# Fitting a nanobody to a PadR-family regulator

Our target is a protein from Alicyclobacillaceae that contains the N-terminal domain of a PadR transcription regulator. The site we are looking at spans helices, strands and their neighbouring loops.

Here is the target sequence: MAKERSVPGKQNRHLPAFLLLFLTEQDAHGGALWNQISAIMPDHWEIDSGAVYRVLRDLEERGCVTSYWNTDDAGPAKRLYHLTETGQRELHLWYEDIKIRKRNLELFIQKYDSYYP

And here is our starting binder, a 122-residue nanobody: QVQLVESGGGLVQPGGSLRLSCAASGRGSSDLSRSYKAWFRQAPGQGLEAVATIQASDSNTYYADSVKGRFTISRDNSKNTLYLQMNSLRAEDTAVYYCAAIPYEDPDNQYWGQGTLVTVSS

Predicted starting complex, target first:
């Protein structure tokens, strides 16, 4: 469902964190990563595949992932991404930051609920 | 629309050198600046192997372990041309060499040349 968000703001600032998280399990190409992101997003949030590829390029430029060609299967050559030790360290920083943000969002909801029981 | 044409292949002795060229032309070829540029090869009876990759908008390069130190990928954006300098050639480098342009944000929409044969033999 390609609907507008109901509040102002940009889509998912945590895209780099989720990409690093998904690469922890196995190397993957951008299309597979896009499918994984799409599967966990609320229906009204969209991430176009271009955004995934732009973030993967940034992660590679910063040494958080490496990439290589896979031509083992029929069809187009696939660019596979691999999580590096630098990427694992960045993922941990994302995890700590996300924990703080989760707590703050829980406090927001608790406060709202206290006003509207 | 976009056409890639390889040239520079041929017969060469072991230890020799060749320089492959890949000229991009046609409608939309100027938009390939946001693409991986790469050389692949396929030896007789073998699968396709990635040889070297360069990002068109920056100088980052990658090489297969089998060619590191012997092959150099480069580009001339003013001529819309990709190069592969092959030095210290070996018999196992015998293959059809293909150039490819693979858009960063639409990597299933790939552009491939028809290939140029390199034979390394005594």
């Amino acid at each position: 469902m390609a609907k507008e968000r109901s509040v102002p703001g940009k889509q998912n600032r945590h895209l780099p964190a989720f990409l690093l998280l998904f690469l922890t399990e196995q190397d993957a190409h951008g299309g597979a990563l896009w499918n994984q992101i799409s599967a966990i997003m609320p229906d009204h949030w969209e991430i176009d595949s271009g955004a995934v590829y732009r973030v993967l390029r940034d992660l590679e430029e910063r040494g958080c992932v490496t990439s290589y060609w896979n031509t083992d299967d029929a069809g187009p050559a696939k660019r596979l991404y691999h999580l590096t030790e630098t990427g694992q360290r960045e993922l941990h920083l994302w995890y700590e930051d996300i924990k703080i943000r989760k707590r703050n969002l829980e406090l927001f909801i608790q406060k709202y609920d206290s006003y509207y029981p | 629309q976009v056409q890639l044409v390889e040239s520079g292949g041929g017969l060469v002795q072991p230890g020799g050198s060749l320089r492959l060229s890949c000229a991009a032309s046609g409608r939309g070829s100027s938009d390939l600046s946001r693409s991986y540029k790469a050389w692949f090869r396929q030896a007789p009876g073998q699968g396709l192997e990635a040889v070297a990759t360069i990002q068109a908008s920056d100088s980052n390069t990658y090489y297969a372990d089998s060619v590191k130190g012997r092959f150099t990928i480069s580009r001339d954006n003013s001529k819309n041309t990709l190069y592969l300098q092959m030095n210290s050639l070996r018999a196992e480098d015998t293959a059809v060499y293909y150039c490819a342009a693979i858009p960063y944000e639409d990597p299933d929409n790939q552009y491939w040349g028809q290939g140029t044969l390199v034979t390394v033999s005594s």

Numbering runs sequentially along each chain, with no antibody scheme. Every structure and outcome here is a computed prediction, plausible but untested by experiment.

At the start, binder Y36, F40, A50, T53 and I102 gather around target W69. The binder's third variable loop, CDR3, reaches from target Y53 to P76. We compare each candidate with the baseline, the best design so far.

## 1. S35V+Q110F

Binder S35, in CDR1, has no steady contact. Q110, in CDR3, rests on target P76 and hydrogen-bonds to the backbone of A77. In the S35V+Q110F variant, the predicted interaction is greatly weakened, so we keep the starting design. No reliable pose emerges. Phenylalanine cannot make that hydrogen bond, though valine may also disturb CDR1.

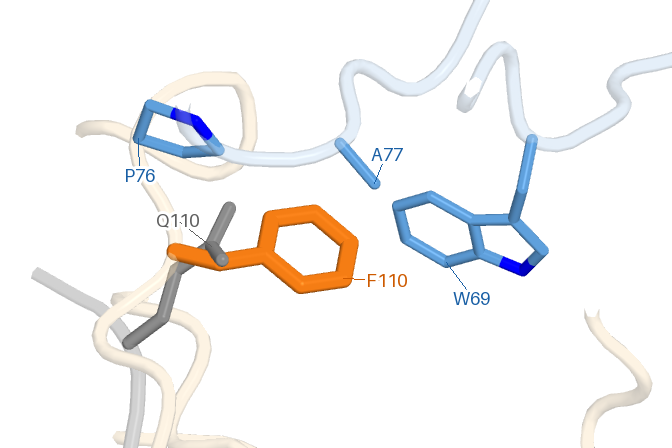
Q110F near target W69, P76 and A77, with the old side chain gray, the new one orange and target residues blue. These views use one predicted model apiece and draw its polar contacts as dashes; the text follows the consensus of the predictions, so the two can differ.

## 2. Y36W+N60F

Binder Y36, in CDR1, lies against target W69 and R79 and hydrogen-bonds to Y81. N60, in CDR2, has no regular partner. Relative to the baseline, Y36W+N60F is predicted to bind better, and we carry both mutations forward.

W36 keeps the packing without the hydrogen bond, and F60 meets target R57. Binder D58 gains a salt bridge to R57 as binder Q55 loses its bond there, and binder Y62 hydrogen-bonds to target E60. Broad rings suit tryptophan and the flat end of arginine, so either mutation could be helping.

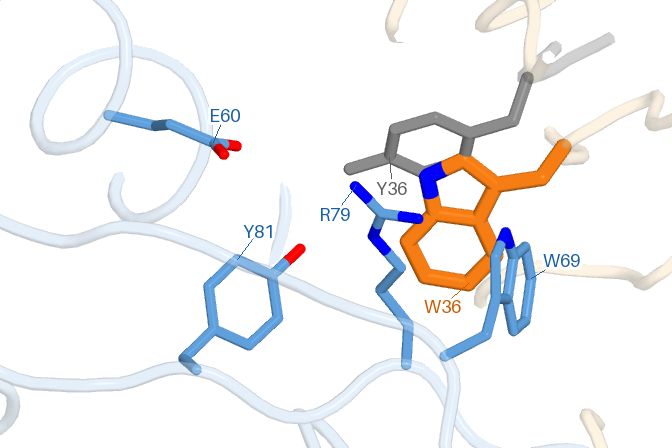
Y36W beside target E60, W69, R79 and Y81.

## 3. W36I+Y62N

Binder W36 now covers target W69 and R79, while Y62, in CDR2, touches target R79 and hydrogen-bonds to E60. Modelled binding for W36I+Y62N seems weaker than for the baseline, which we keep. I36 retains only W69, and N62 just grazes target S67. Both replacements are probably too short to cover R79.

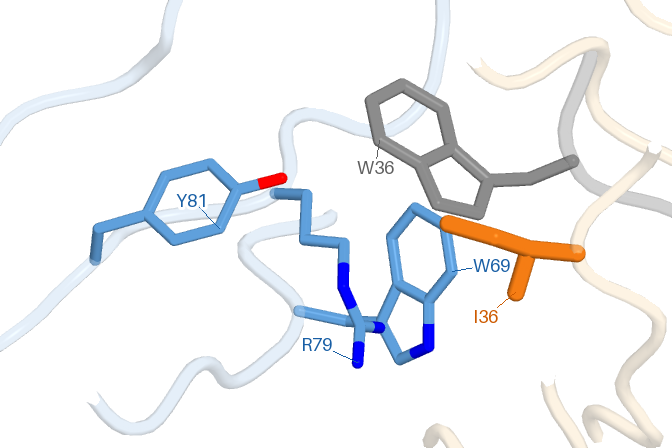
W36I with target W69, R79 and Y81.

## 4. I102L+Y104V

Turning to CDR3, I102 sits against target W69, and Y104 now leans on target Y53. With I102L+Y104V, the computed interaction is much weaker, and the baseline stands. Both new residues keep those partners, and the loop even gains contacts with target S49 and H29. The contacts do not explain this result.

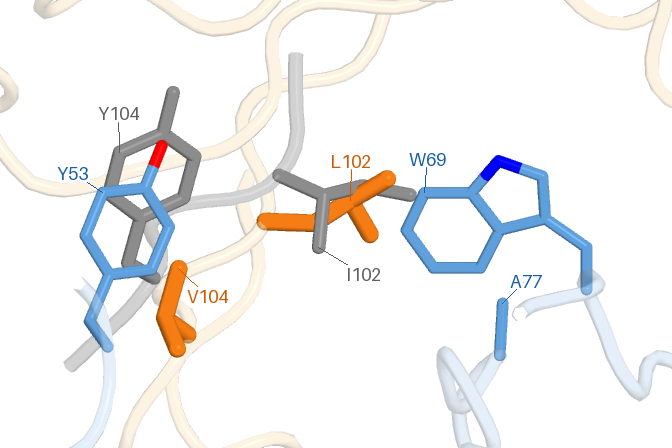
I102L+Y104V among target Y53, W69 and A77.

## 5. S57I+Y104R

Binder S57, in CDR2, makes no lasting contact, whereas Y104 meets target Y53. We expect S57I+Y104R to bind far worse than the baseline, and keep neither mutation. The model cannot place this binder confidently. An arginine near target R54 may be repelled, although the isoleucine could contribute too.

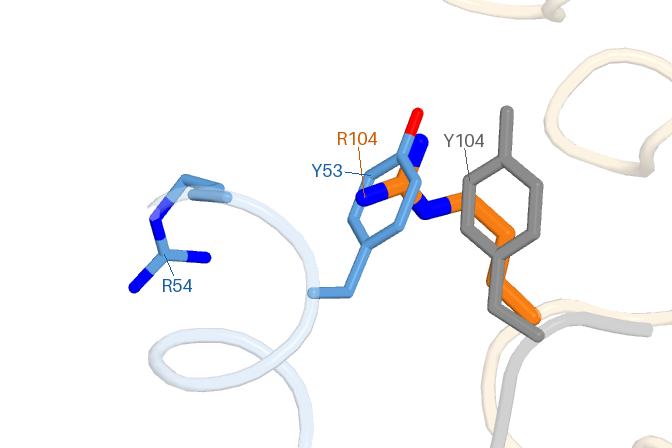
Y104R laid onto the baseline pose, near target Y53 and R54.

## 6. Y62L+D108N

Binder Y62 engages target E60 and R79. D108, in CDR3, touches target P76 and forms a salt bridge with K78. Predicted binding strength for Y62L+D108N seems lower, so the baseline stays. L62 only brushes target E60, S67 and R79, and N108 hardly reaches P76. Losing the hydroxyl, the ring or the negative charge could each be costly.

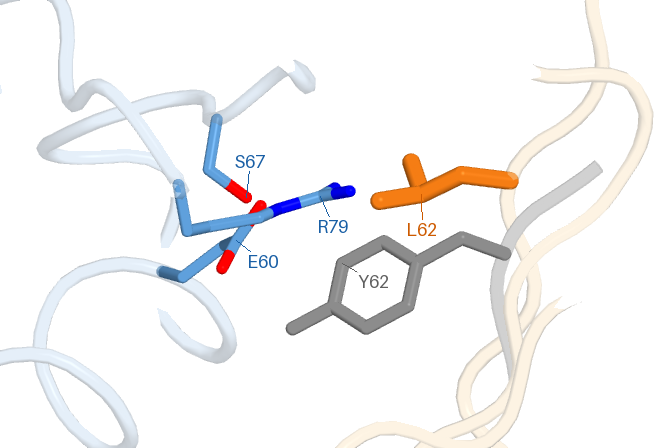
Y62L beside target E60, S67 and R79.

## 7. Y104W+P107M

Within CDR3, Y104 rests on target Y53, and P107 skims target P76 and A77. In the Y104W+P107M variant, the modelled interaction is sharply weakened, and we set it aside. Its pose is uncertain. Tryptophan may be too bulky here, and removing proline may loosen the loop.

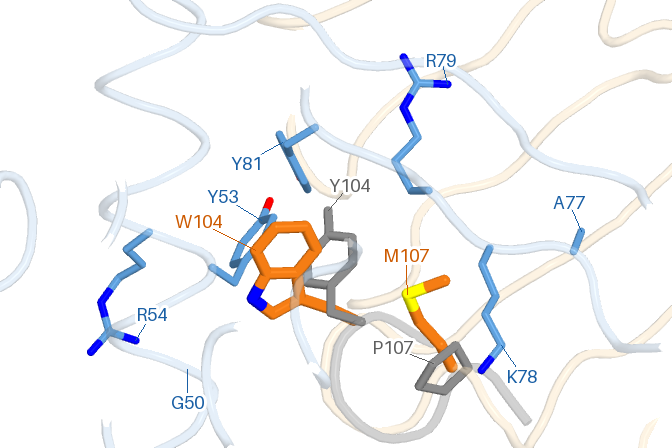
Y104W+P107M overlaid on the baseline pose, with target residues including Y53, R54, A77 and K78.

## 8. F60S+I102E

Binder F60 lies along target R57, and binder I102 against target W69. Relative to the baseline, F60S+I102E is predicted to bind far worse, so neither mutation stays. There is no dependable pose to inspect. Plausibly, serine gives up useful packing, while glutamate brings charge into the nonpolar cluster around W69.

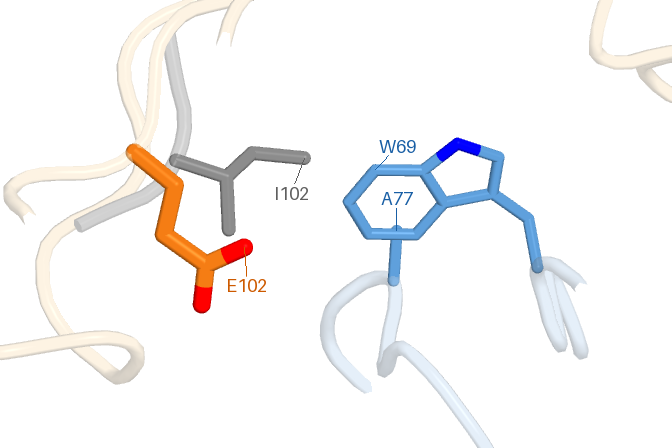
I102E placed on the baseline pose, beside target W69 and A77.

## 9. W36Q+F60I

Binder W36 contacts target W69 and R79, and binder F60 contacts target R57. Computed binding for W36Q+F60I seems far weaker than for the baseline, which we retain. I60 still reaches R57 and adds target E61, but Q36 has only glancing contact with W69 and R79. That suggests the missing tryptophan ring matters, although the two mutations are not separated.

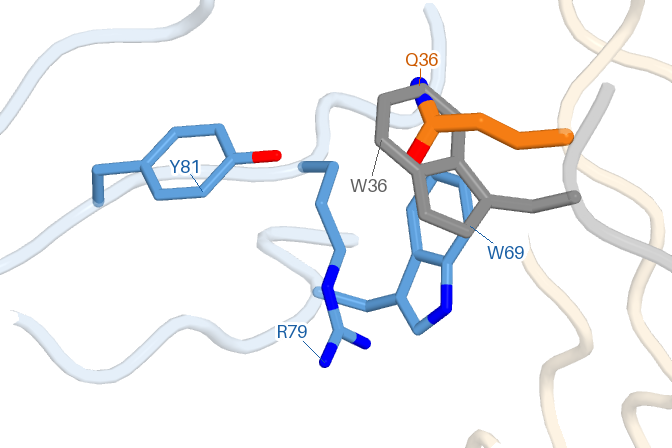
W36Q with target W69, R79 and Y81.

## 10. W36S+D58G

Here we pair binder W36, on target W69 and R79, with CDR2's D58, which forms a salt bridge to target R57. In W36S+D58G, the predicted interaction is greatly weakened, leaving the baseline unchanged. The model settles on no clear arrangement. These tiny residues presumably sacrifice both the packing and the charge pairing.

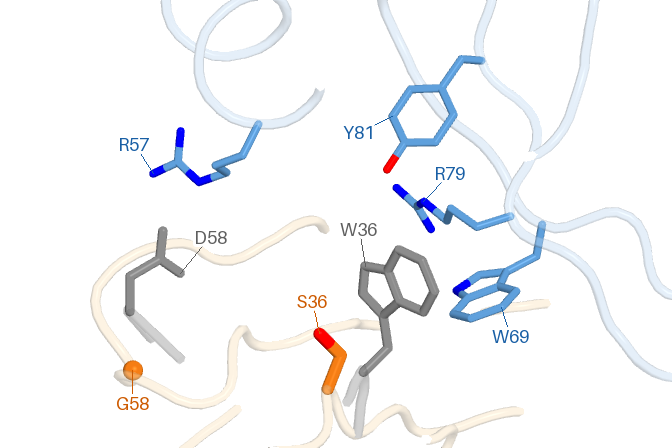
W36S+D58G on the baseline pose, with target R57, W69, R79 and Y81.

## 11. Y104L+E105L

Back in CDR3, Y104 touches target Y53, while E105 only skirts target S49 and G50. Relative to the baseline, Y104L+E105L is expected to bind better, and it becomes our new baseline.

L104 stays against Y53 and adds a hydrogen bond to it through its own backbone. L105 settles against target W34 and S49, and binder P107 gains target H29 and K78. The surface by W34 seems to suit leucine better than a carboxylate, which is costly to take out of water, but the credit belongs to the pair.

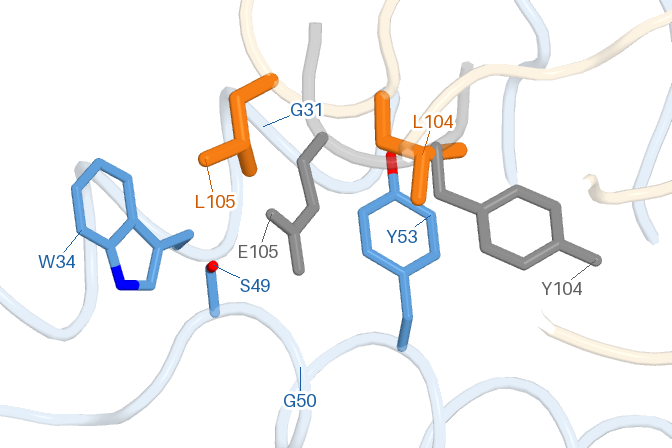
Y104L+E105L among target G31, W34, S49, G50 and Y53.

## 12. W36Y+Q55S

Binder W36 now spans target Y53, W69 and R79, and Q55, in CDR2, lightly touches Y53. Modelled binding strength for W36Y+Q55S seems far lower, so we keep the baseline. No convincing pose appears. Tyrosine was accommodated at position 36 in the starting design, so perhaps the adjusted interface needs the larger ring, or serine adds its own penalty.

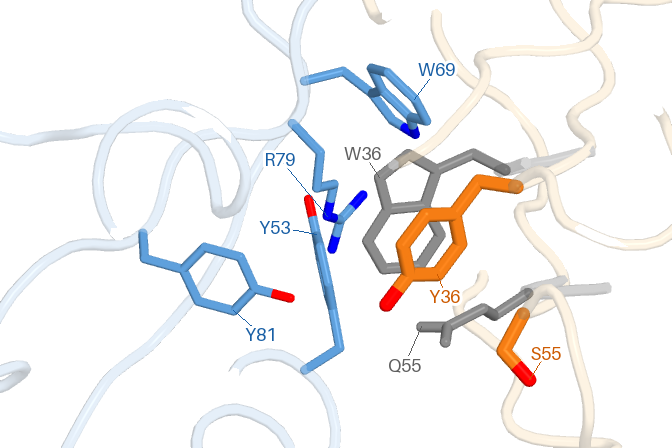
W36Y+Q55S laid onto the baseline pose, near target Y53, W69, R79 and Y81.

## 13. F60N+Y62R

In CDR2, F60 covers target R57, while Y62 lies against target E60 and R79 and hydrogen-bonds to E60 and S67. With F60N+Y62R, the computed interaction is much weaker, and we discard both mutations. The binder's placement is unresolved. Losing both rings probably removes packing, and the new arginine may be repelled by target R79.

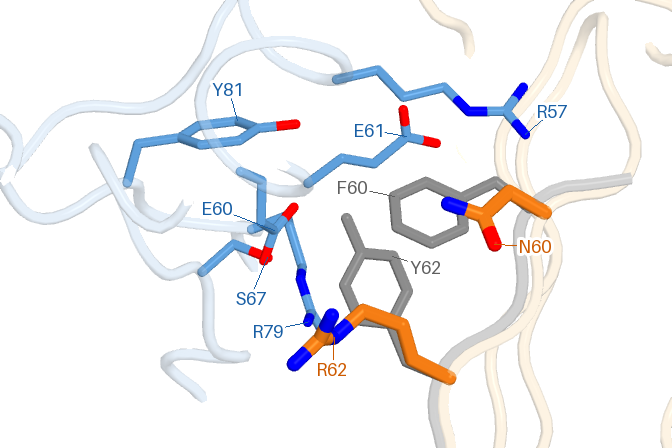
F60N+Y62R on the baseline pose, with target residues including R57, E60, S67 and R79.

## 14. A38Q+L105F

Binder A38, in CDR1, just reaches target W69, and binder L105 sits against target W34 and S49. A38Q+L105F is predicted to bind far worse than the baseline, which remains in place. Without a trustworthy pose, we can only infer that one or both larger side chains crowd the interface.

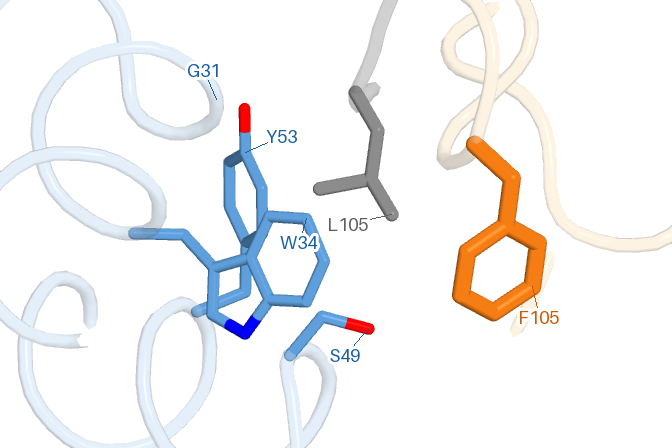
L105F overlaid on the baseline pose, beside target G31, W34, S49 and Y53.

## 15. Q55Y+D106N

Binder Q55 grazes target Y53, and D106, in CDR3, has no steady partner. Predicted binding strength for Q55Y+D106N seems higher than for the baseline, so we adopt both mutations.

Y55 rests against target Y53, which binder D58 now also touches and hydrogen-bonds to. Binder A38 closes onto target W69, while binder L104 loses its backbone bond to Y53. Fuller aromatic packing around Y53 is a likely explanation. N106 still has no steady contact, but removing the charge could help indirectly.

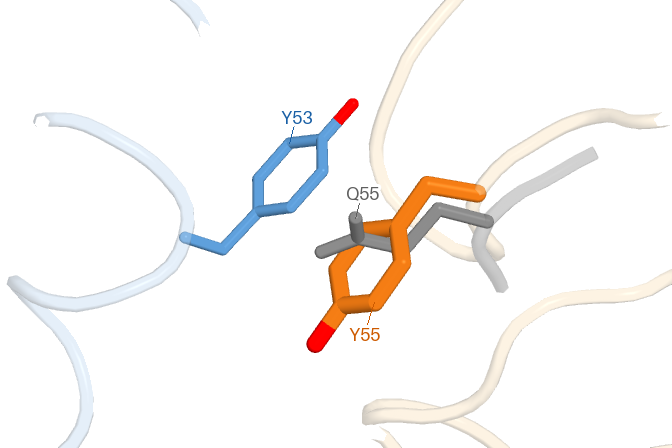
Q55Y beside target Y53.

## 16. L105D+D108N

Binder L105 now nestles against target G31, W34 and S49, while binder D108 only brushes target P76. In the L105D+D108N variant, the modelled interaction is greatly weakened, and the baseline holds. N108 makes firmer contact with P76, but D105 merely skims target G50 and Y53. A short, charged side chain probably cannot replace leucine against W34.

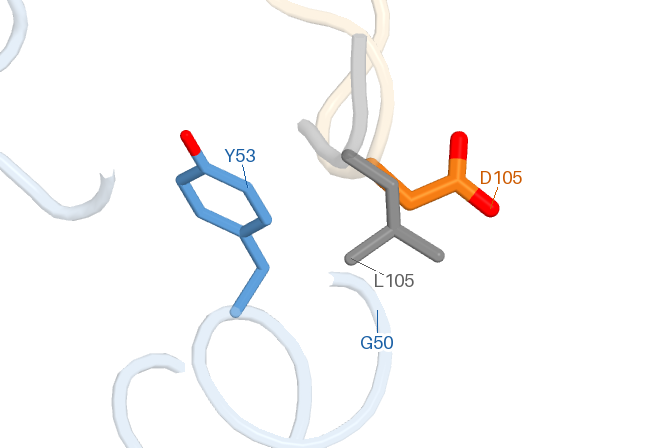
L105D near target G50 and Y53, with the old binder laid onto the new pose.

## 17. W36E+P107Y

Binder W36 bridges target Y53, W69 and R79, and binder P107 meets target H29 and K78. Relative to the baseline, W36E+P107Y is expected to bind far worse, so we keep neither. E36 forms a salt bridge with R79 but loses the tryptophan's packing, and binder D58 leaves target Y53. Y107 keeps the proline's partners and adds target P76. The charge pair apparently cannot repay the lost packing, though replacing proline may also hurt.

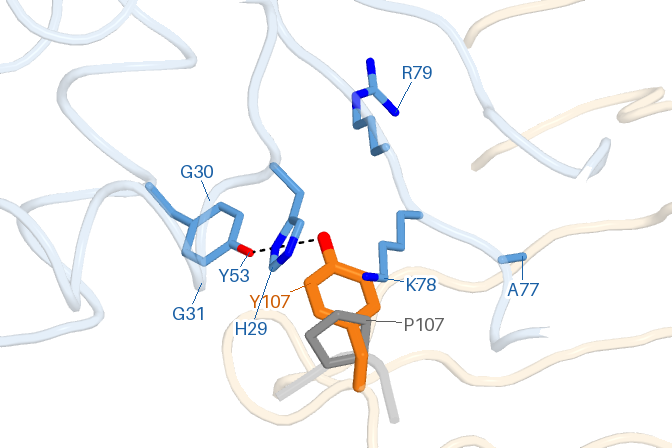
P107Y among target residues including H29, Y53, A77 and K78.

## 18. W36T+Y55T

Binder W36 and Y55 both lean on target Y53, with W36 also covering target W69 and R79. Computed binding for W36T+Y55T seems far weaker, and the baseline stays. The model offers no secure pose. Threonines are probably too small to fill the space these rings occupy.

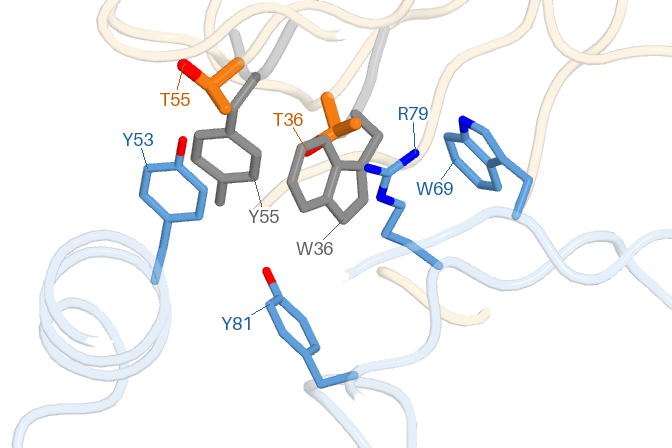
W36T+Y55T on the baseline pose, with target Y53, W69, R79 and Y81.

## What this target wants

Our best design is candidate 15, carrying Y36W+Q55Y+N60F+Y104L+E105L+D106N. It is predicted to bind far better than the start, with a confidently modelled interface.

Here is its sequence: QVQLVESGGGLVQPGGSLRLSCAASGRGSSDLSRSWKAWFRQAPGQGLEAVATIYASDSFTYYADSVKGRFTISRDNSKNTLYLQMNSLRAEDTAVYYCAAIPLLNPDNQYWGQGTLVTVSS

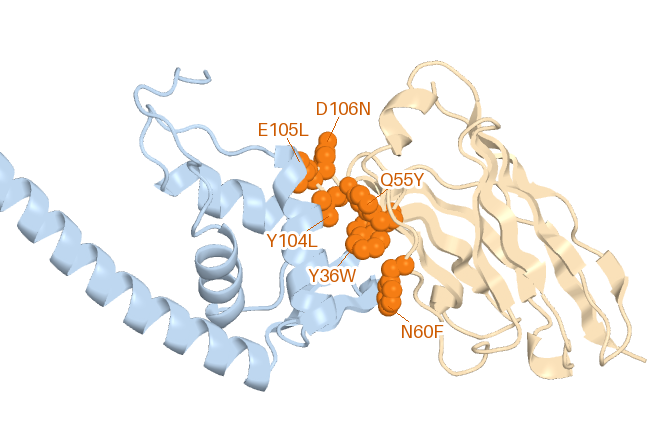
The final complex, with the target pale blue, the binder pale orange and side chains that differ from the start as orange spheres.

Because the mutations come in pairs, each position's preference is an inference. The predictions favor a snug, largely nonpolar enclosure for target W69, built from binder W36, A38, F40, A50 and I102, with a hydrogen bond from T53. Tryptophan at 36 looks central, since it also reaches target Y53 and R79, and every candidate replacing it fares worse.

In CDR2, they favor aromatic rings: Y55 on target Y53, F60 on target R57, and Y62 on target E60 and R79, with hydrogen bonds from binder D58 and Y62. In CDR3, they favor leucines at 104 and 105, against target G30, G31, W34, S49 and Y53. They also favor keeping binder P107 against target H29 and K78, and binder Q110 bonded to the backbone of target A77.

The predictions argue against shrinking the binder's rings at 36, 55, 60 and 62, placing charge at 36, 102, 104 or 105, or adding bulk at 38, 104 or 105. Although this site is rich in arginine, they favor close-fitting aromatic and aliphatic side chains over a salt bridge gained at the expense of packing.